Our target is 2-C-methyl-D-erythritol 4-phosphate cytidylyltransferase from Bacteroidota.

Here is its sequence: MSSRSKIAIIVAGGSGQRMGSTVPKQFLELAGKPVLYHTIAAFLAAYEDMHIILVLPEAHKASVATVLTAFDRPPSITLVDGGETRFHSVLNGLKLIKQDAVIFVHDGVRPLVSPALIRTCYEQALAKGSAIPAIALKDSIREVDDEGNMAADRTRFRIIQTPQTFLSEILLPAFDQPYDPLFTDEATVVERFGEEVNLVEGEEQNIKITKPQDLVIAAAFLHQGL

And here is our starting nanobody, numbered straight along the chain: EVQLLESGGGEVQPGGSLRLSCAASGFTDDDGDMSWYRQAPGKQREWVSHINYDGNAKYAESVKGRFTISRDNAKNTLYLQMSSLRAEDTAVYYCARARIDGNTAYAVWGQGTLVTVKP

Modelled complex:
Amino acid sequence: MSSRSKIAIIVAGGSGQRMGSTVPKQFLELAGKPVLYHTIAAFLAAYEDMHIILVLPEAHKASVATVLTAFDRPPSITLVDGGETRFHSVLNGLKLIKQDAVIFVHDGVRPLVSPALIRTCYEQALAKGSAIPAIALKDSIREVDDEGNMAADRTRFRIIQTPQTFLSEILLPAFDQPYDPLFTDEATVVERFGEEVNLVEGEEQNIKITKPQDLVIAAAFLHQGL
Amino acid sequence: EVQLLESGGGEVQPGGSLRLSCAASGFTDDDGDMSWYRQAPGKQREWVSHINYDGNAKYAESVKGRFTISRDNAKNTLYLQMSSLRAEDTAVYYCARARIDGNTAYAVWGQGTLVTVKP
Repeated sequence: MSSRSKIAIIVAGGSGQRMGSTVPKQFLELAGKPVLYHTIAAFLAAYEDMHIILVLPEAHKASVATVLTAFDRPPSITLVDGGETRFHSVLNGLKLIKQDAVIFVHDGVRPLVSPALIRTCYEQALAKGSAIPAIALKDSIREVDDEGNMAADRTRFRIIQTPQTFLSEILLPAFDQPYDPLFTDEATVVERFGEEVNLVEGEEQNIKITKPQDLVIAAAFLHQGL
Repeated sequence: EVQLLESGGGEVQPGGSLRLSCAASGFTDDDGDMSWYRQAPGKQREWVSHINYDGNAKYAESVKGRFTISRDNAKNTLYLQMSSLRAEDTAVYYCARARIDGNTAYAVWGQGTLVTVKP
């Protein structure tokens, strides 16, 4: 039972407009290679038998060449069209999965996920059904509504990251549910279906690239790892 | 069926120039990005340059300002103009292009062309 197929669904969308560039943000350079290269490389470094399903807009599929040819030994990558929402994009990738698997769902713009975290997620998903990386809040937080604000106990909260990792028999049935705008990530879909969601300790460097300064921060993290 | 064929390699003195070509055939789309790689004896293959369909080019730092990549989309041919060649540029140069075959993307490689810069 420990030898399931390993499948990473990497969701790679976005125009890059918030980054001040005409190049989509998953293809912007980080340390001389596309952001998406680093993301895929982390999964392949964790497990050589990892199958990569890359979900992205049709208009961006030709740019995958830059990612593939950045590898000394380019992987084979399965391409899937993106959908209207994260839910629909993930669903499109899930439709290709017919076997028992451990499925990682990961943001294409989280290039600094470590192979160690990926391996931890795999092992916990096998043991408990799911593994969702989460980190503690470092700053004080306040609960805010139309009438005011109050302190909130930050120890009761976590910041959620990816890869959100599940056994296929948990994730696939959960994505047969109709779309709901309250579905913000895979954990919310699975929880709505009635399955437990299990957290693992995430990593501070596992940031999502959304703004230009995030590339500078990500480059600094890569430099430290040398 | 699909094929990339490099040509234009040879021997040259330091400071010299060469122009490499890569003819692509059998590809059914016109949108493929194309790249040059090189592999020096005893070293891993390294990326040299990349050009997209619209002609936007990128270069490895080690060759920037000395090499120029270009493409002729009508002929489906990729070029690398190499100038100010140095001994460390000695390598087999490979052309590469992504292929999408159904839902699978992978790299197609040429056989390579040898560039030797005399010490």

Every structure and binding effect we discuss is computed, and would need confirming by experiment.

## Step 1: A105->W

We begin in the binder's CDR3 with A105->W. The alanine makes a backbone hydrogen bond with target I77 and rests against target L79. The variant is predicted to engage the target less strongly than the starting design, our incumbent. No reliable pose emerges, but tryptophan may be too bulky where the backbones run so close.

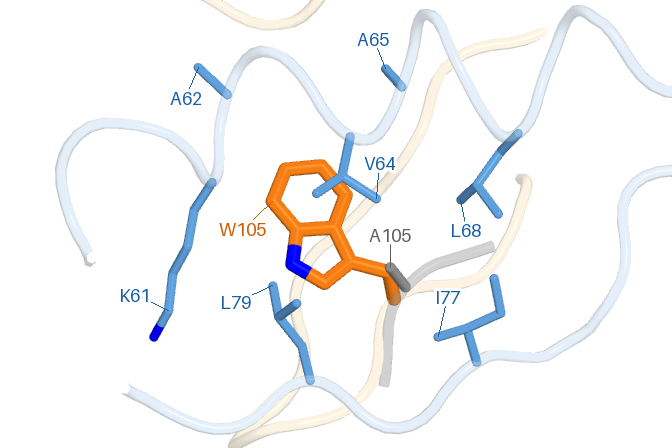
Here is A105->W, old side chain gray and new orange, with target residues including I77 and L79 in blue. Only one of the repeated predictions is pictured each time, with dashes for its possible hydrogen bonds; the discussion ignores those that don't recur across predictions.

## Step 2: S35->D and T104->S

Next come S35->D in CDR1 and T104->S in CDR3. S35 grazes target T69, and T104 brushes target S76 and I77. In predicted binding, the advantage goes to the incumbent. The variant can't be placed with confidence, and this step alone can't tell us which swap is responsible.

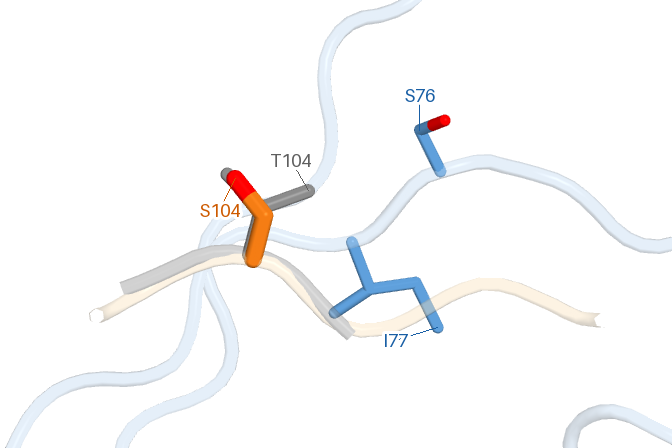
This view shows T104->S beside target S76 and I77.

## Step 3: R99->N

Now take R99->N, at a CDR3 position with no lasting target contact. Computed affinity roughly matches that of the incumbent, which stays. The asparagine makes no lasting contact either, which probably explains the tie. Elsewhere, binder H50 gains a hydrogen bond to target T69, while binder Y37 stops packing against that threonine.

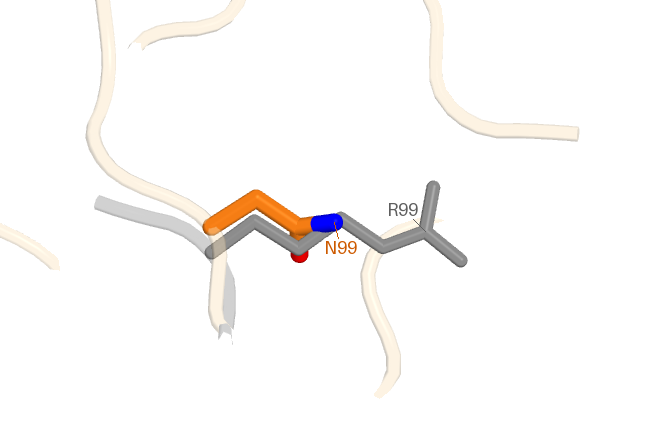
Here is R99->N, with no target residue near enough to draw.

## Step 4: H50->D

In CDR2, H50->D replaces a histidine that just reaches target T66. The binding outlook is likely positive, and this variant becomes the incumbent. D50 still only skims T66, but binder D33 now nestles against target A62 and hydrogen-bonds to its backbone and to target S63. Perhaps the smaller, acidic side chain helps indirectly, by letting CDR1 settle.

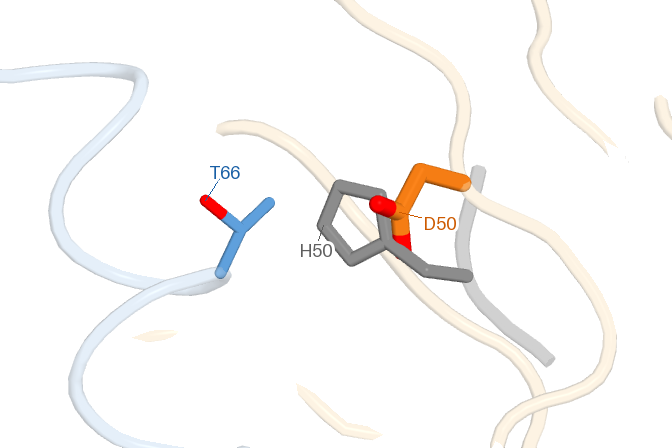
We see H50->D next to target T66.

## Step 5: D33->R and D50->N

D33->R and D50->N remove both of those negative charges. D33 holds target A62 and S63, while D50 skims target T66. This variant is expected to engage the target less strongly than the incumbent does.

The pose shifts: R33 leans on target T69, and N50 grazes it. Binder Y37 trades T69 for target F71 and D72, and binder K58 gains a salt bridge with target E29. The long arginine may displace the binder, though we can't separate the swaps.

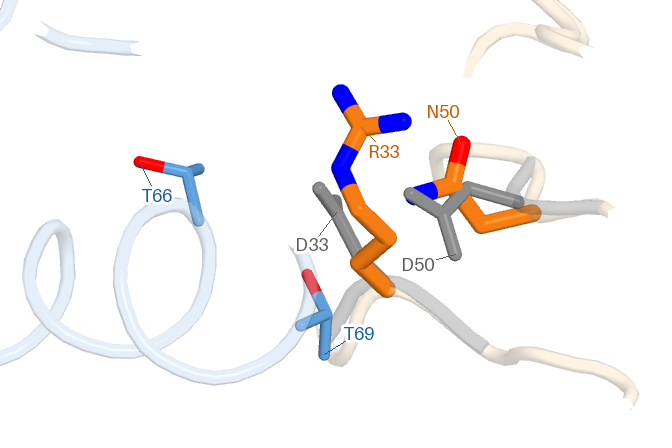
D33->R and D50->N appear with target T66 and T69, the old binder laid onto the new pose.

## Step 6: A105->E

With A105->E, we return to the alanine that pairs with target I77 and lies against target L79. In modelled binding, the incumbent has a large advantage. There's no trustworthy pose to inspect, but burying a charge beside leucine would be costly. Together with the tryptophan result, this suggests a need for something small and nonpolar.

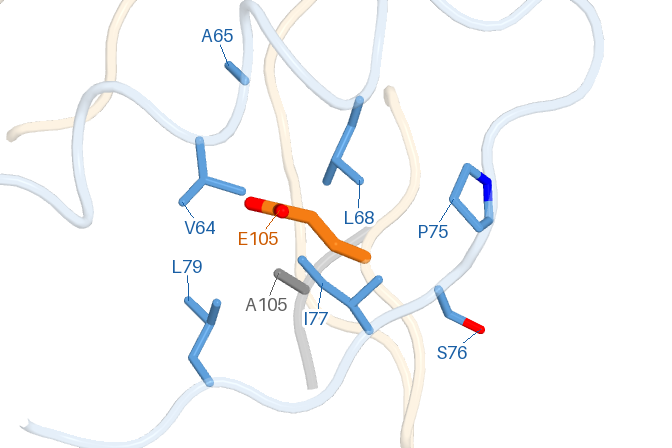
A105->E is laid onto the earlier design's pose, near target L68, I77 and L79.

## Step 7: A98->F

A98->F puts an aromatic ring on a CDR3 residue that sits against A65, in a target helix. Predicted affinity drops sharply relative to the incumbent. We get no dependable pose, so contacts can't explain the drop. Possibly the ring isn't accommodated in this particular version of the loop.

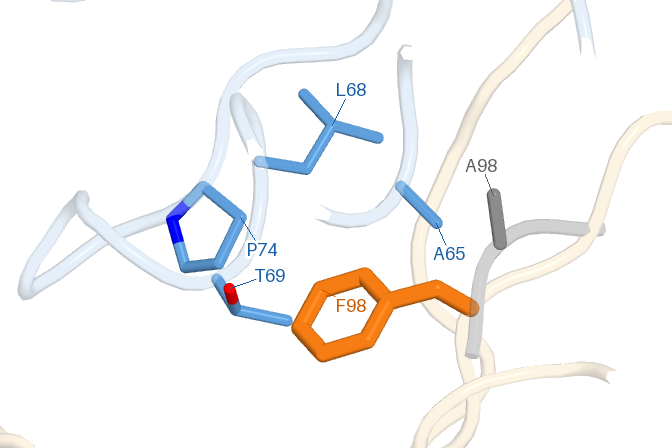
Here is A98->F with target A65, L68, T69 and P74.

## Step 8: A96->T and Y106->M

Consider A96->T with Y106->M, both in CDR3. A96 meets target T69, and Y106 lies against target S76. The binding outlook is likely negative, so the incumbent stays. T96 keeps the T69 contact, whereas M106 only brushes target L68 and S76. Losing the ring's broad surface is a plausible cause, but neither swap is tested alone.

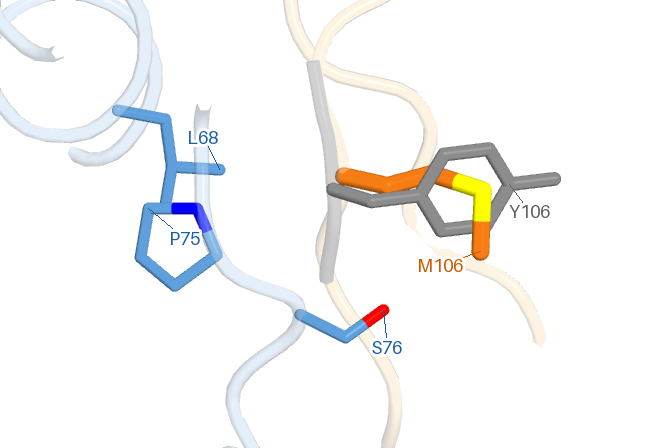
This view shows Y106->M near target L68, P75 and S76.

## Step 9: G32->E and D33->M

Over in CDR1, we have G32->E and D33->M. G32 lightly touches target A62, and D33 hydrogen-bonds with target A62 and S63. The variant is predicted to hold the target less strongly than the incumbent does. E32 finds no stable partner, and M33 rests on target A65 and T66 without those hydrogen bonds. The cost could come from losing aspartate's polarity or glycine's flexibility.

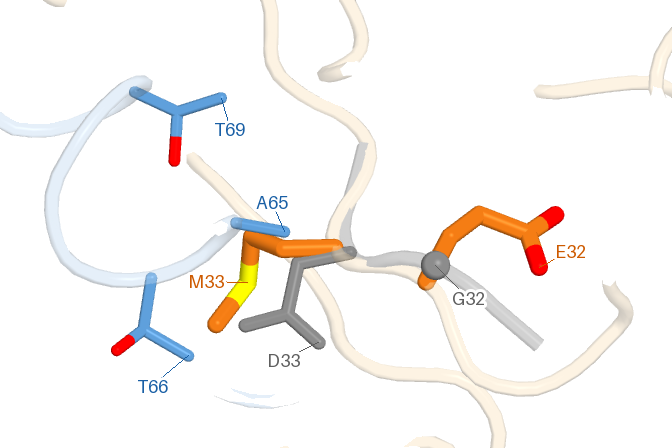
G32->E and D33->M appear with target A65, T66 and T69, the old binder laid onto the new pose.

## Step 10: R99->Y and N103->S

Now R99->Y comes with N103->S. R99 has no regular partner, while N103 pairs backbone to backbone with target L79. Set against the incumbent, the variant is at a disadvantage in computed binding.

Y99 stays unengaged, and S103 keeps the backbone bond. Binder I100 picks up target K61, but binder D33 loses its packing with target A62 and its bond to S63. These contacts don't single out either swap.

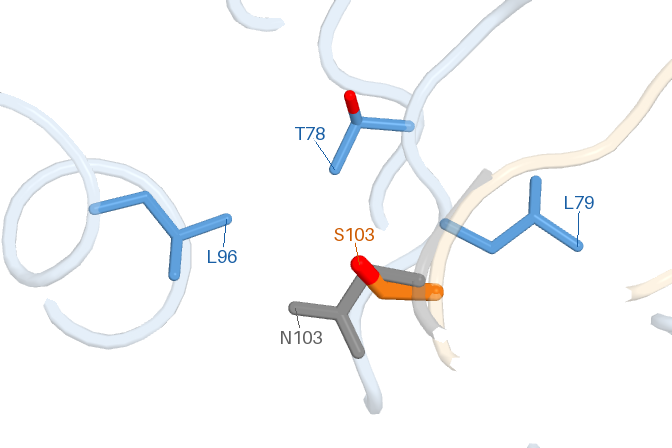
We see N103->S with target T78, L79 and L96.

## Step 11: D50->L and I100->L

D50->L and I100->L bring in a pair of leucines. D50 is at the fringe of target T66, and I100 presses on target L79. Expected affinity falls far below the incumbent's, and no convincing pose appears. Position 50 may need polarity, or position 100 may prefer isoleucine's branching; we can't say which.

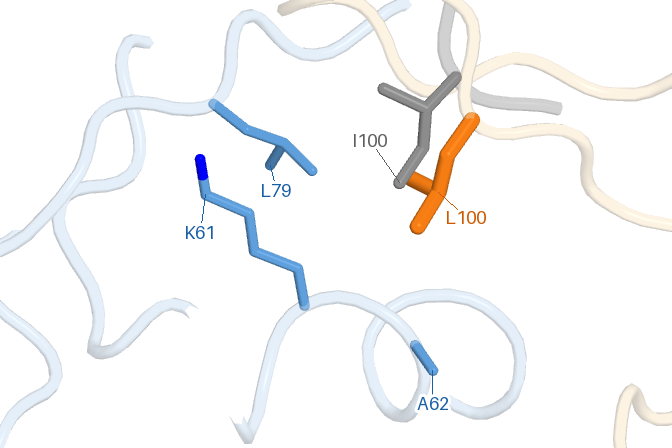
Here is I100->L beside target K61, A62 and L79.

## Step 12: T104->S

This time T104->S comes alone, removing a methyl group from the residue that brushes target S76 and I77. The binding outlook is likely negative against the incumbent.

S104 grazes only I77. Binder W109 gains contact with target P74, while binder D33 lets go of target A62 and S63. Threonine's branched side chain favors an extended backbone, so it may steady the stretch that pairs with the target's strand. That could also contribute to the loss in step 2.

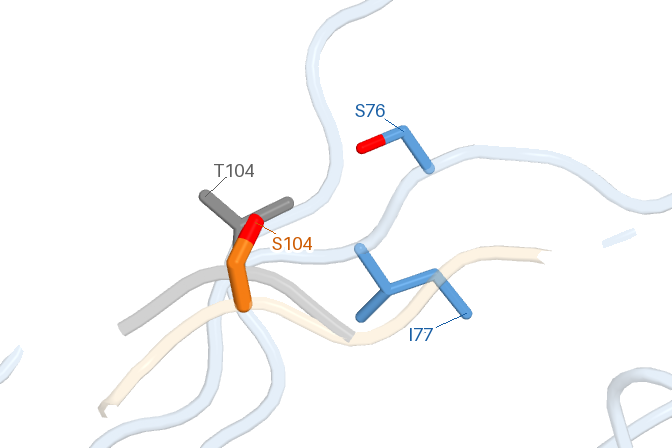
T104->S is shown with target S76 and I77.

## Step 13: A107->L

A107->L enlarges a CDR3 residue that sits against target P74. The variant is modelled to engage the target about as strongly as the incumbent, so the swap isn't kept.

L107 reaches target L68 as well as P74. Binder Y37 bonds to the backbone of target F71, binder K58 forms a salt bridge with target E29, and binder I100 meets target K61. But binder D33 releases target A62 and S63, so gains and losses may cancel.

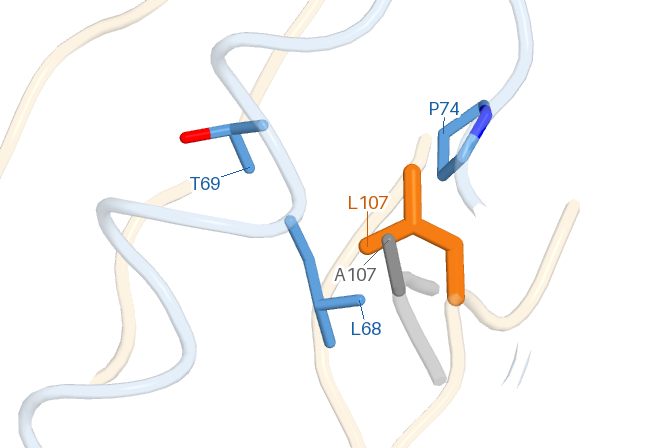
This view shows A107->L with target L68, T69 and P74.

## Step 14: N103->Y

N103->Y changes the side chain of the residue whose backbone pairs with target L79. In predicted binding, the advantage goes to the variant, which becomes the incumbent, carrying D50 and Y103. The backbone bond survives, Y103 reaches target L96, and binder W109 settles against target P74. The ring probably helps by covering a hydrophobic surface that asparagine leaves unused.

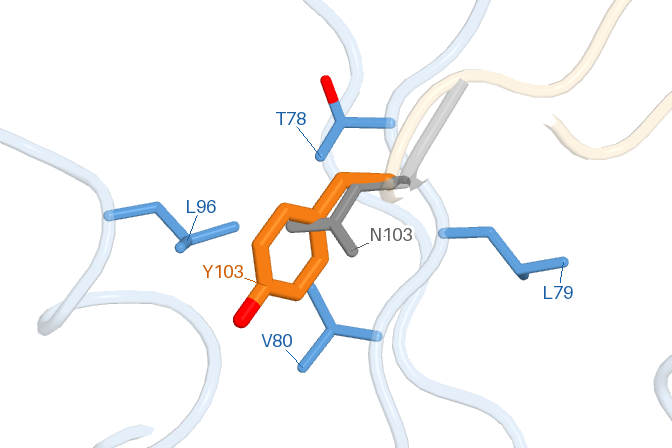
Here is N103->Y among target T78, L79, V80 and L96.

## Step 15: A98->F and A107->L

Now A98->F and A107->L arrive together, replacing the alanines that touch target A65 and P74, respectively. Computed affinity rises relative to the incumbent, and both swaps are kept.

F98 spreads across target A62, V64, A65 and L68, while L107 covers L68 and P74. Binder D50 gains a hydrogen bond to target T69 as binder Y37 loses its bond to that side chain. Binder D33 gives up its bonds to target A62 and S63 and leans on A65, and binder I100 reaches target K61.

Remember that A98->F alone brings a large predicted loss, and A107->L a tie. Both side chains meet target L68, so they may work as one hydrophobic patch. But those earlier steps lack Y103, which may also help the ring fit.

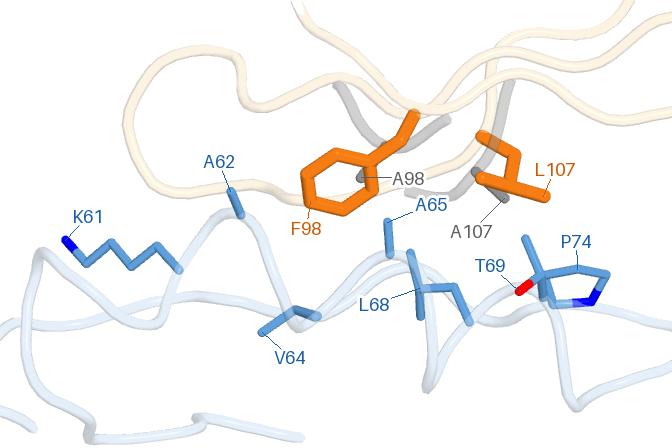
A98->F and A107->L appear with target residues including A62, V64, A65, L68 and P74.

## What this target wants

Our best design carries H50->D, A98->F, N103->Y and A107->L. It is predicted to bind far better than the start, with moderate confidence in the interface.

Here is its sequence: EVQLLESGGGEVQPGGSLRLSCAASGFTDDDGDMSWYRQAPGKQREWVSDINYDGNAKYAESVKGRFTISRDNAKNTLYLQMSSLRAEDTAVYYCARFRIDGYTAYLVWGQGTLVTVKP

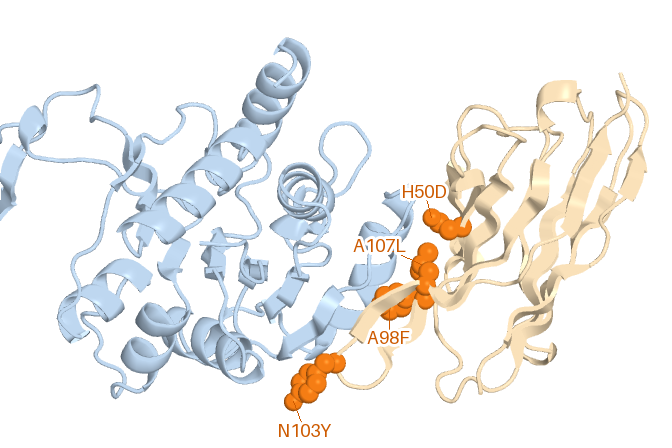
The whole complex shows the target in pale blue, the binder in pale orange, and the changed side chains as orange spheres.

The predictions favor a CDR3 whose backbone, at 103 and 105, pairs with the target strand at L79 and I77. Around that pairing they favor hydrophobic coverage: tyrosine at 103 against target L96, the original isoleucine at 100 against target L79, and phenylalanine at 98 together with leucine at 107 over target L68. Binder Y106 and W109 extend the surface to target S76 and P74.

Polar contacts complete the modelled interface. Binder D50 bonds to target T69, binder Y37 to the backbone of target T69 and F71, and the backbone of binder W47 to target D72, while binder K58 pairs with target E29.

On the binder, the predictions discourage bulk or negative charge at 105, serine at 104, and phenylalanine at 98 without its companions. Replacing D33, D50 or Y106 also looks risky, though that evidence comes only from paired swaps. And they suggest judging each side chain with its neighbors, because the same swap can lose in one setting and belong to the best design in another.